Q: The target is an MmcQ/YjbR family DNA-binding protein from the Terrabacteria group: MGADTAAADVPALLERVRAECLALPEATERLSHGSPSFFVRKMFLTWVDDHHGDGNTGFWCAAPPGAQTALLAEDPERFFHPPYVGGRGWLGVRLVLASGRAPDWDEITELIEDAYRTVAPAKLVRALDER

The starting nanobody, numbered sequentially along its chain, is: DVQLVESGGGLVQPGGSLRLSCAASGRSFKYRAYGWFRQAPGKAREFVVAISRSGNTEDAVSLEGRFTISRDNAKNTVYLQINSLRPEDTAVYYCASARVLLIEDFDLPENYLYWGQGTLVTVSS

In silico complex, binder last:
């Protein structure tokens, strides 16, 4: 059963996403509509867990033009069109998959950093990239 | 955090062929797009060809398909095959690594985060 580790691992998944977001220059956390959400002046990522009963555990994140469409086509099990922000090109990312596939943290870390790059001022993007 | 080292440049005859390599170090090679750019003496850096994370390629139309990019994810290496070399292909060739989410606009240098030091290709006349 691919889902039986999801309930035990969900707090650890959130904590890792939180740690990676907060390691980025000047990133802050606050709740948005009850969900942990991460900002560099603007929101670049929000945590989601069964949003309005949709069964998704993971996050929605900012993405540059074309990325949402391309990644959904490449791996529709992992990526989705999120509600509300999806019309702006944001990307939904599932961390718990029905197939039982584990999160690919090399990719997820890069997605978090690229979400940050999409919204952060150029000065802070340079600070990230020169670290 | 990503380092790129080009190799394979040198002196070649017109009409010849050359294969450049770009060894990448650091994380996440398979999730990134890569591009080759070149800069001839006294000219601006220009786009040659790029390869997406999924293996799709885009090349500069003016180069008439003479430049082919490929990638080997097991070796963390990007290649540039240059065929039918002409004297105007003389330039320093640079490998560049894009952000993970880059899907379009591969010809814009500002979309690339990391750059190699370049390798010189000289085509004699």

A: All structures and outcomes here are computer predictions, and none is a measurement of binding.

Q: Round 1 is Y31F+R53H. The binder's Tyr31, in CDR1, hydrogen-bonds to target Asp104 and packs against it and Glu107. Its Arg53, in CDR2, rests on target Leu71 and forms salt bridges with Glu74 and Glu107. What happens?

A: The variant ranks far lower, with no reliable pose. Phenylalanine lacks the hydroxyl, and histidine is shorter than arginine and mostly neutral, so either edit could cost polar contacts. The starting design remains the current lead.

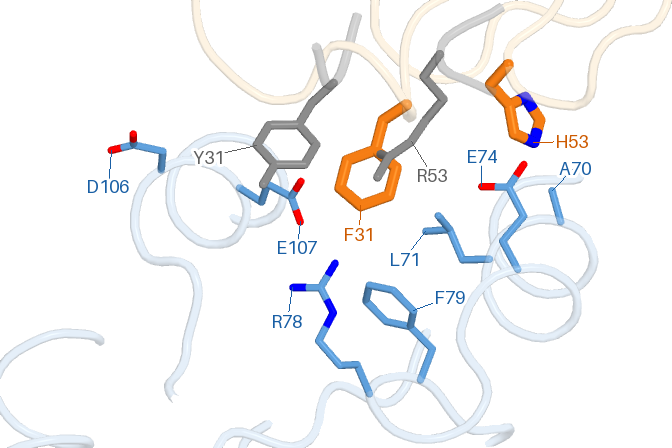
Y31F+R53H near target Leu71, Glu74 and Glu107, with old side chains gray, new ones orange and target residues blue. The close-ups each come from a single predicted structure, whose polar contacts are dashed; the text goes by what most predictions agree on, which may be fewer bonds.

Q: Round 2 tries R53K+L113D, replacing that same arginine and a CDR3 leucine that lies against target Arg117.

A: It ranks far lower too, and its placement is uncertain. Lysine keeps the charge but may not span two glutamates as arginine's broad tip can. Losing the leucine's packing could also be responsible.

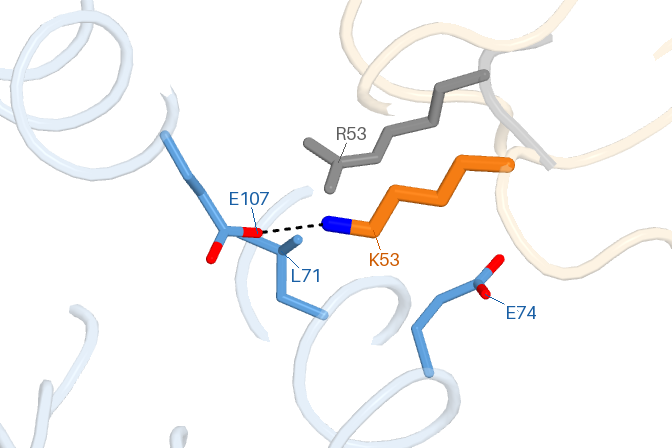
R53K beside target Leu71, Glu74 and Glu107.

Q: What about R99W+Y114F in round 3? In CDR3, binder Arg99 makes a salt bridge and a backbone hydrogen bond with target Asp114, and hydrogen-bonds to Thr118. Binder Tyr114 has no consistent contact.

A: This pair ranks lower. Trp99 packs against target Pro64, Asp114, Arg117 and Thr118, while Phe114 stays off the interface. The added bulk probably fails to repay the lost polar bonds.

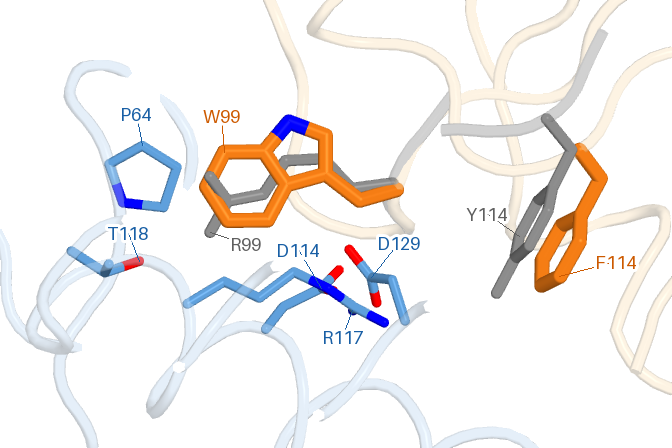
R99W+Y114F with target Pro64, Asp114, Arg117 and Thr118.

Q: Round 4 is Y31D+R32E. Next to Tyr31 in CDR1, binder Arg32 forms a salt bridge with target Glu110.

A: The design falls far lower, without a dependable pose. It gives up a ring and a salt bridge, and brings two acids to an acidic surface, any of which might hurt.

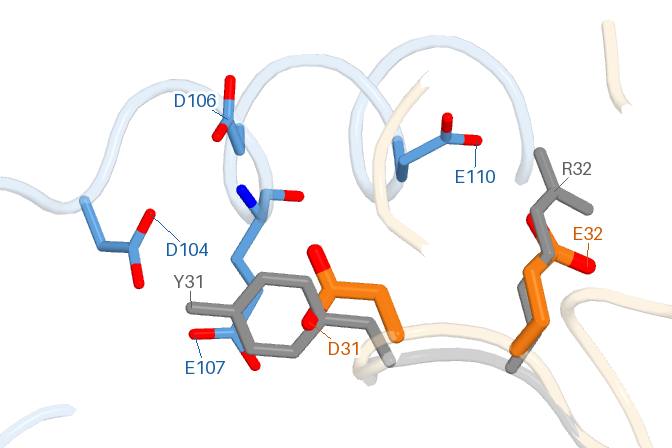
Y31D+R32E laid onto the current lead's pose, by target Asp104, Glu107 and Glu110.

Q: Round 5 makes Y31R alone, where the tyrosine meets target Asp104 and Glu107.

A: It ranks far lower, and no trustworthy pose emerges. A positive charge would seem to suit those acids, so the tyrosine's flat ring likely offers a fit that charge cannot replace.

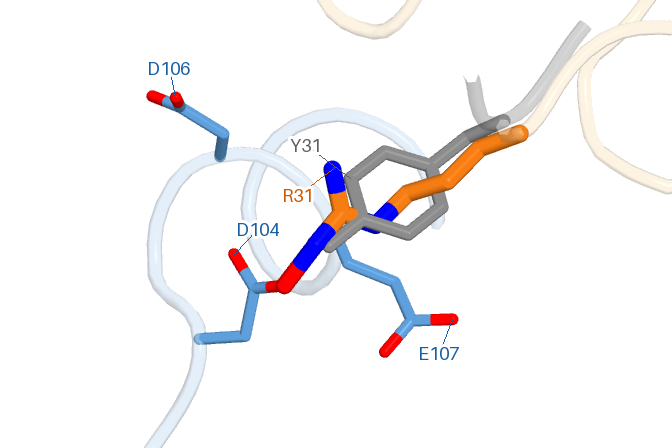
Y31R near target Asp104, Asp106 and Glu107.

Q: And Y31R+R32N in round 6, which also replaces the arginine paired with target Glu110?

A: Again it ranks far lower, with the pose unresolved. Y31R does that by itself, so this says little about Asn32.

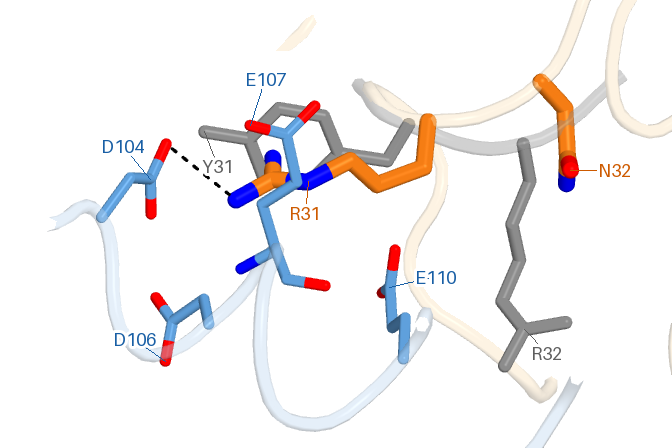
Y31R+R32N facing target Asp104, Glu107 and Glu110.

Q: Round 7 is R27K+L101H. Binder Arg27, in CDR1, bridges target Glu110 and Glu113. Leu101, in CDR3, packs against target Ala63, Pro64, Ala67, Leu111 and Asp114, and its backbone hydrogen-bonds to Asp114.

A: The result ranks far lower. Lys27 loses the salt bridges and leans on target Asp106. His101 touches Ala67, Leu71 and Leu111 but lacks the backbone bond. A polar ring probably suits this greasy patch poorly, though either edit could explain the drop.

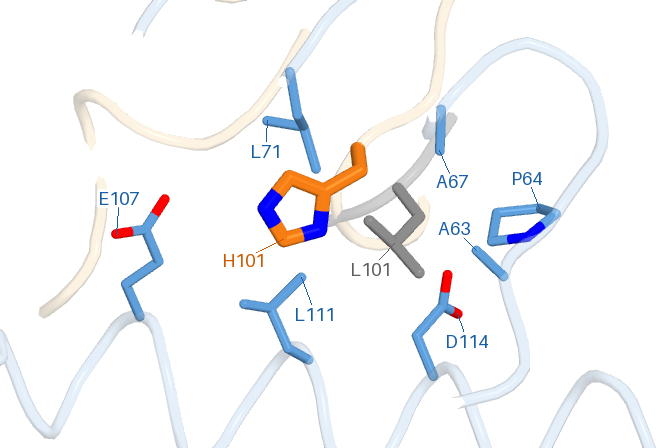
L101H among target Pro64, Ala67, Leu71 and Leu111.

Q: Round 8 brings L102I+E104Q, both in CDR3. Binder Leu102 has no steady partner, and Glu104 only grazes target Pro65 and Gly66.

A: This ranks higher and becomes the current lead. Ile102 packs against target Pro64, Gln104 hydrogen-bonds to the backbone of Pro65, and binder Arg99 gains contact with target Arg117. An amide can donate a hydrogen bond where a charged glutamate cannot, which may help, but the credit cannot be split between the edits.

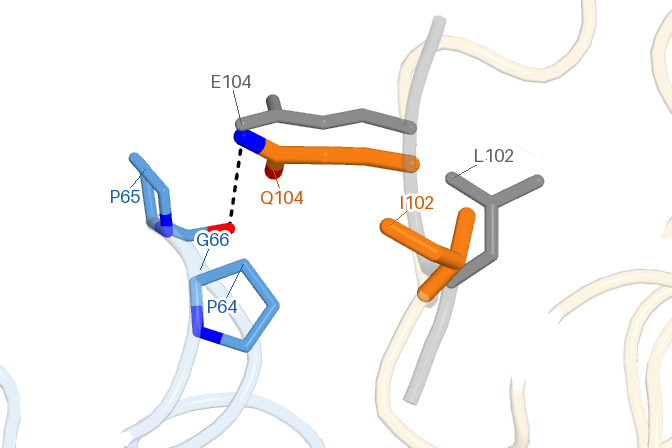
L102I+E104Q along target Pro64, Pro65 and Gly66.

Q: Round 9 is V100I+L101K. In CDR3, binder Val100 packs against target Glu110 and Leu111, and Leu101 still occupies its greasy patch. Both bond to target Asp114 through their backbones.

A: It lands far lower, with no convincing pose. Burying lysine's charge is a plausible cause, echoing the histidine variant, although Ile100 may contribute.

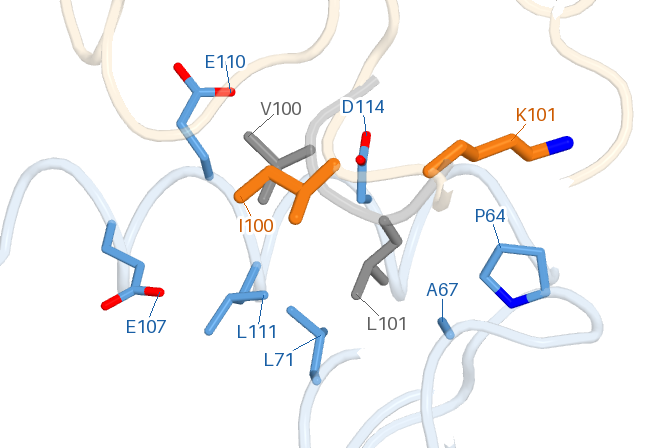
V100I+L101K laid onto the current lead's pose, near target Pro64, Leu111 and Asp114.

Q: How does S28D+R53H fare in round 10? Binder Ser28, in CDR1, sits against target Glu110, and Arg53 still bridges Glu74 and Glu107.

A: It ranks far lower and cannot be placed reliably. Asp28 may repel target Glu110, while His53 probably cannot keep the salt bridges.

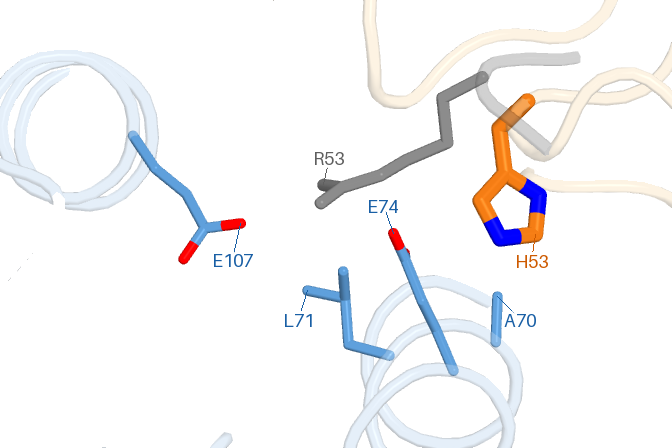
R53H near target Leu71, Glu74 and Glu107.

Q: Round 11 makes only V100F, replacing the valine that lies against target Glu110 and Leu111.

A: The design ranks higher and takes over as the current lead. The pose shifts, and Phe100 packs against target Pro64, Asp114 and Arg117, a broader surface that likely suits a large ring. Binder Tyr31 gains target Asp106. Binder Arg99 gains a salt bridge to target Asp129 but loses its packing and backbone bond at Asp114. The gain comes even though binder Arg53 leaves target Leu71 and binder Arg32 nears the like-charged Arg117.

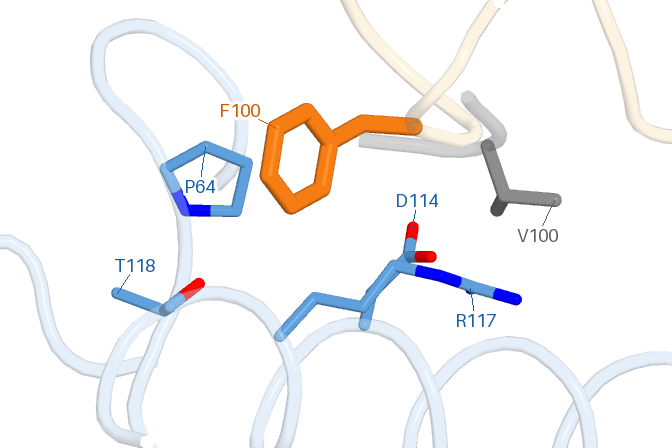
V100F by target Pro64, Asp114 and Arg117, with the old binder laid onto the new pose.

Q: Round 12 is Y31H+R53Y. Binder Tyr31 now covers target Asp104, Asp106 and Glu107, and Arg53 keeps its salt bridges.

A: The pair ranks far lower. His31 hydrogen-bonds to target Asp104 and Glu107 but packs only on Glu107. Tyr53 lies against target Leu71 and Glu74 with no salt bridge. Reduced packing and lost charge pairing are both likely costs.

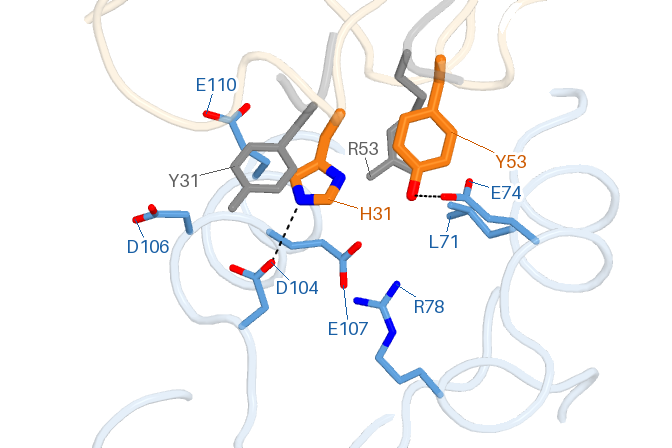
Y31H+R53Y with target Leu71, Glu74, Asp104 and Glu107.

Q: What does E58D do in round 13? This CDR2 glutamate has no lasting contact with the target.

A: It ranks about the same, and the current lead stands. Asp58 has no steady contact either, which probably explains the indifference.

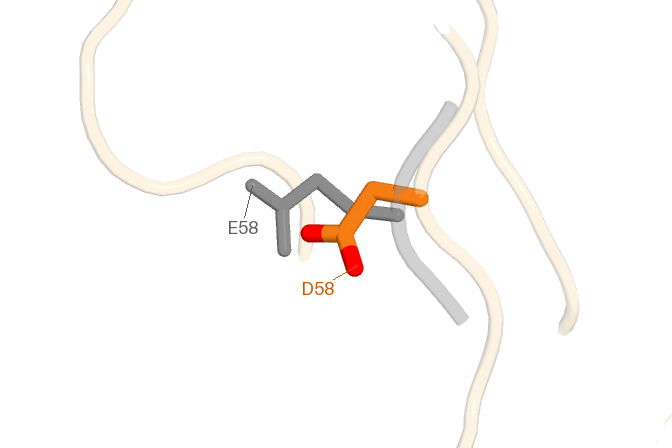
E58D, with no target residue close enough to draw.

Q: Round 14 is S28G+Y34T, both in CDR1. Binder Ser28 rests on target Glu110, while Tyr34 makes no regular contact.

A: This one ranks higher and is the new current lead. Gly28 just brushes target Glu110, Thr34 stays clear of the target, and binder Gln104 loses its packing on target Gly66. The contacts don't explain the gain; either edit might alter how the loops sit.

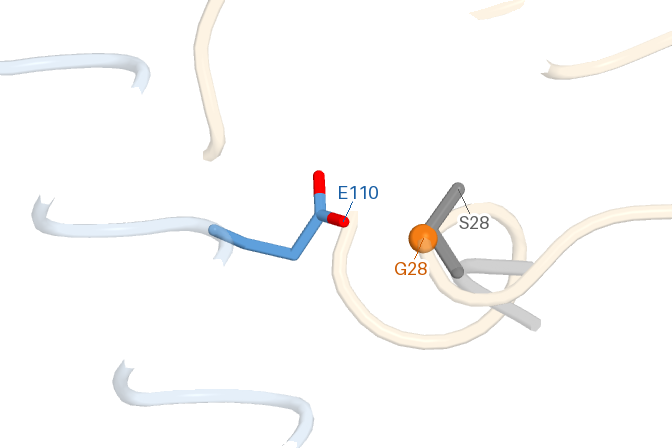
S28G next to target Glu110.

Q: Round 15 combines Y31R+I102H. Binder Tyr31 holds its acidic patch, and Ile102 now packs against target Ala67, Ala70 and Leu71.

A: It ranks far lower. Arg31 forms salt bridges with target Asp104 and Glu110 and packs on Asp106 and Glu107, but His102 only skims Thr69, Ala70 and Ala73. Binder Gln104 also loses its packing on target Pro65. Losing the ring, the hydrophobic contact or both apparently outweighs the new charge pairs.

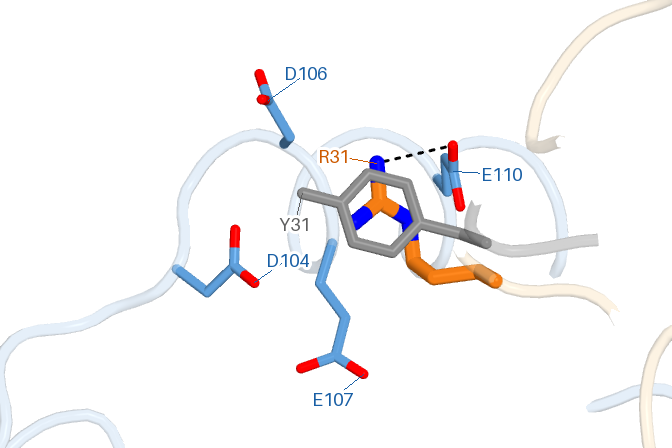
Y31R with target Asp104, Asp106, Glu107 and Glu110.

Q: Round 16 is Y31F+R99K. Binder Tyr31 still hydrogen-bonds to target Asp104, while Arg99 now makes only glancing contact with Asp114, Arg117 and Asp129.

A: The ranking is about level, so the current lead stays. Phe31 loses the hydrogen bond but packs against target Asp104, Asp106 and Glu107, and Lys99 lightly touches Asp114 and Arg117. The ring seems to matter more than its hydroxyl. That points toward R53H as the problem in round 1, though the surrounding design has changed.

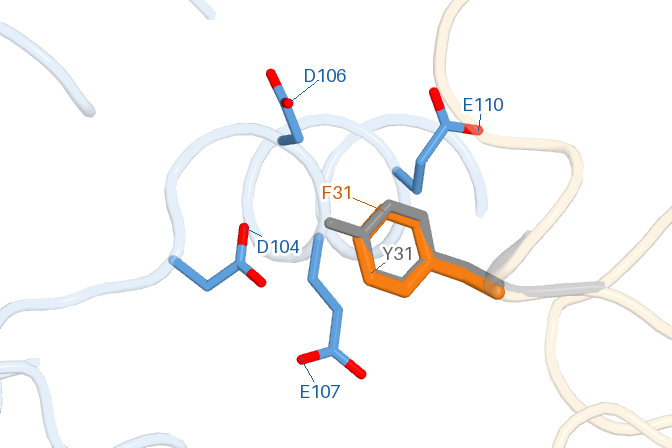
Y31F against target Asp104, Asp106 and Glu107.

Q: Which design is best overall?

A: The round 14 design, carrying S28G+Y34T+V100F+L102I+E104Q, ranks far higher than the start and has a confidently predicted interface: DVQLVESGGGLVQPGGSLRLSCAASGRGFKYRATGWFRQAPGKAREFVVAISRSGNTEDAVSLEGRFTISRDNAKNTVYLQINSLRPEDTAVYYCASARFLIIQDFDLPENYLYWGQGTLVTVSS

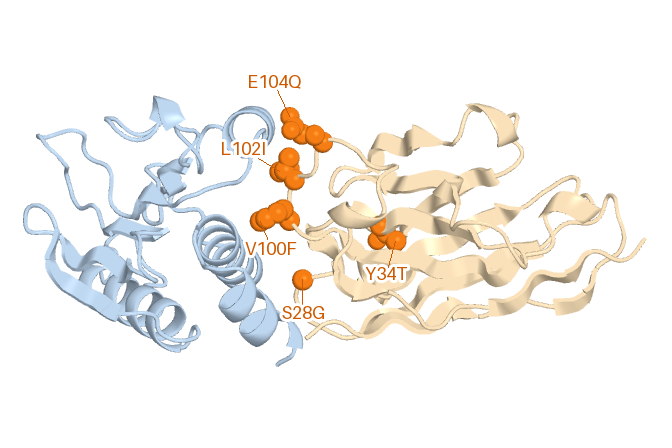
The final complex, with the target pale blue, the binder pale orange and side chains that differ from the start as orange spheres.

Q: What does this target want from a binder?

A: The predictions favor arginines against its acidic helices: binder Arg27 at target Glu110 and Glu113, Arg32 at Glu110 and Asp114, and Arg53 at Glu74 and Glu107. Every variant replacing one ranks far lower, though each carries a second edit. At binder position 31 they favor tyrosine, or apparently phenylalanine, packed against target Asp104, Asp106 and Glu107.

In CDR3 they favor hydrophobic side chains: Phe100 against target Pro64, Asp114 and Arg117, Leu101 against Glu110 and Leu111, and Ile102 against Ala67, Ala70 and Leu71. Neutral Gln104 sits by target Pro65, and binder Leu113 by Asp129. Binder position 58 tolerates either acid, and 99 seems to accept lysine in the shifted pose.

The predictions weigh against acids facing the acidic surface, charged or polar side chains at binder positions 101 and 102, and trading the ring at 31 for arginine, however well its charge appears to match.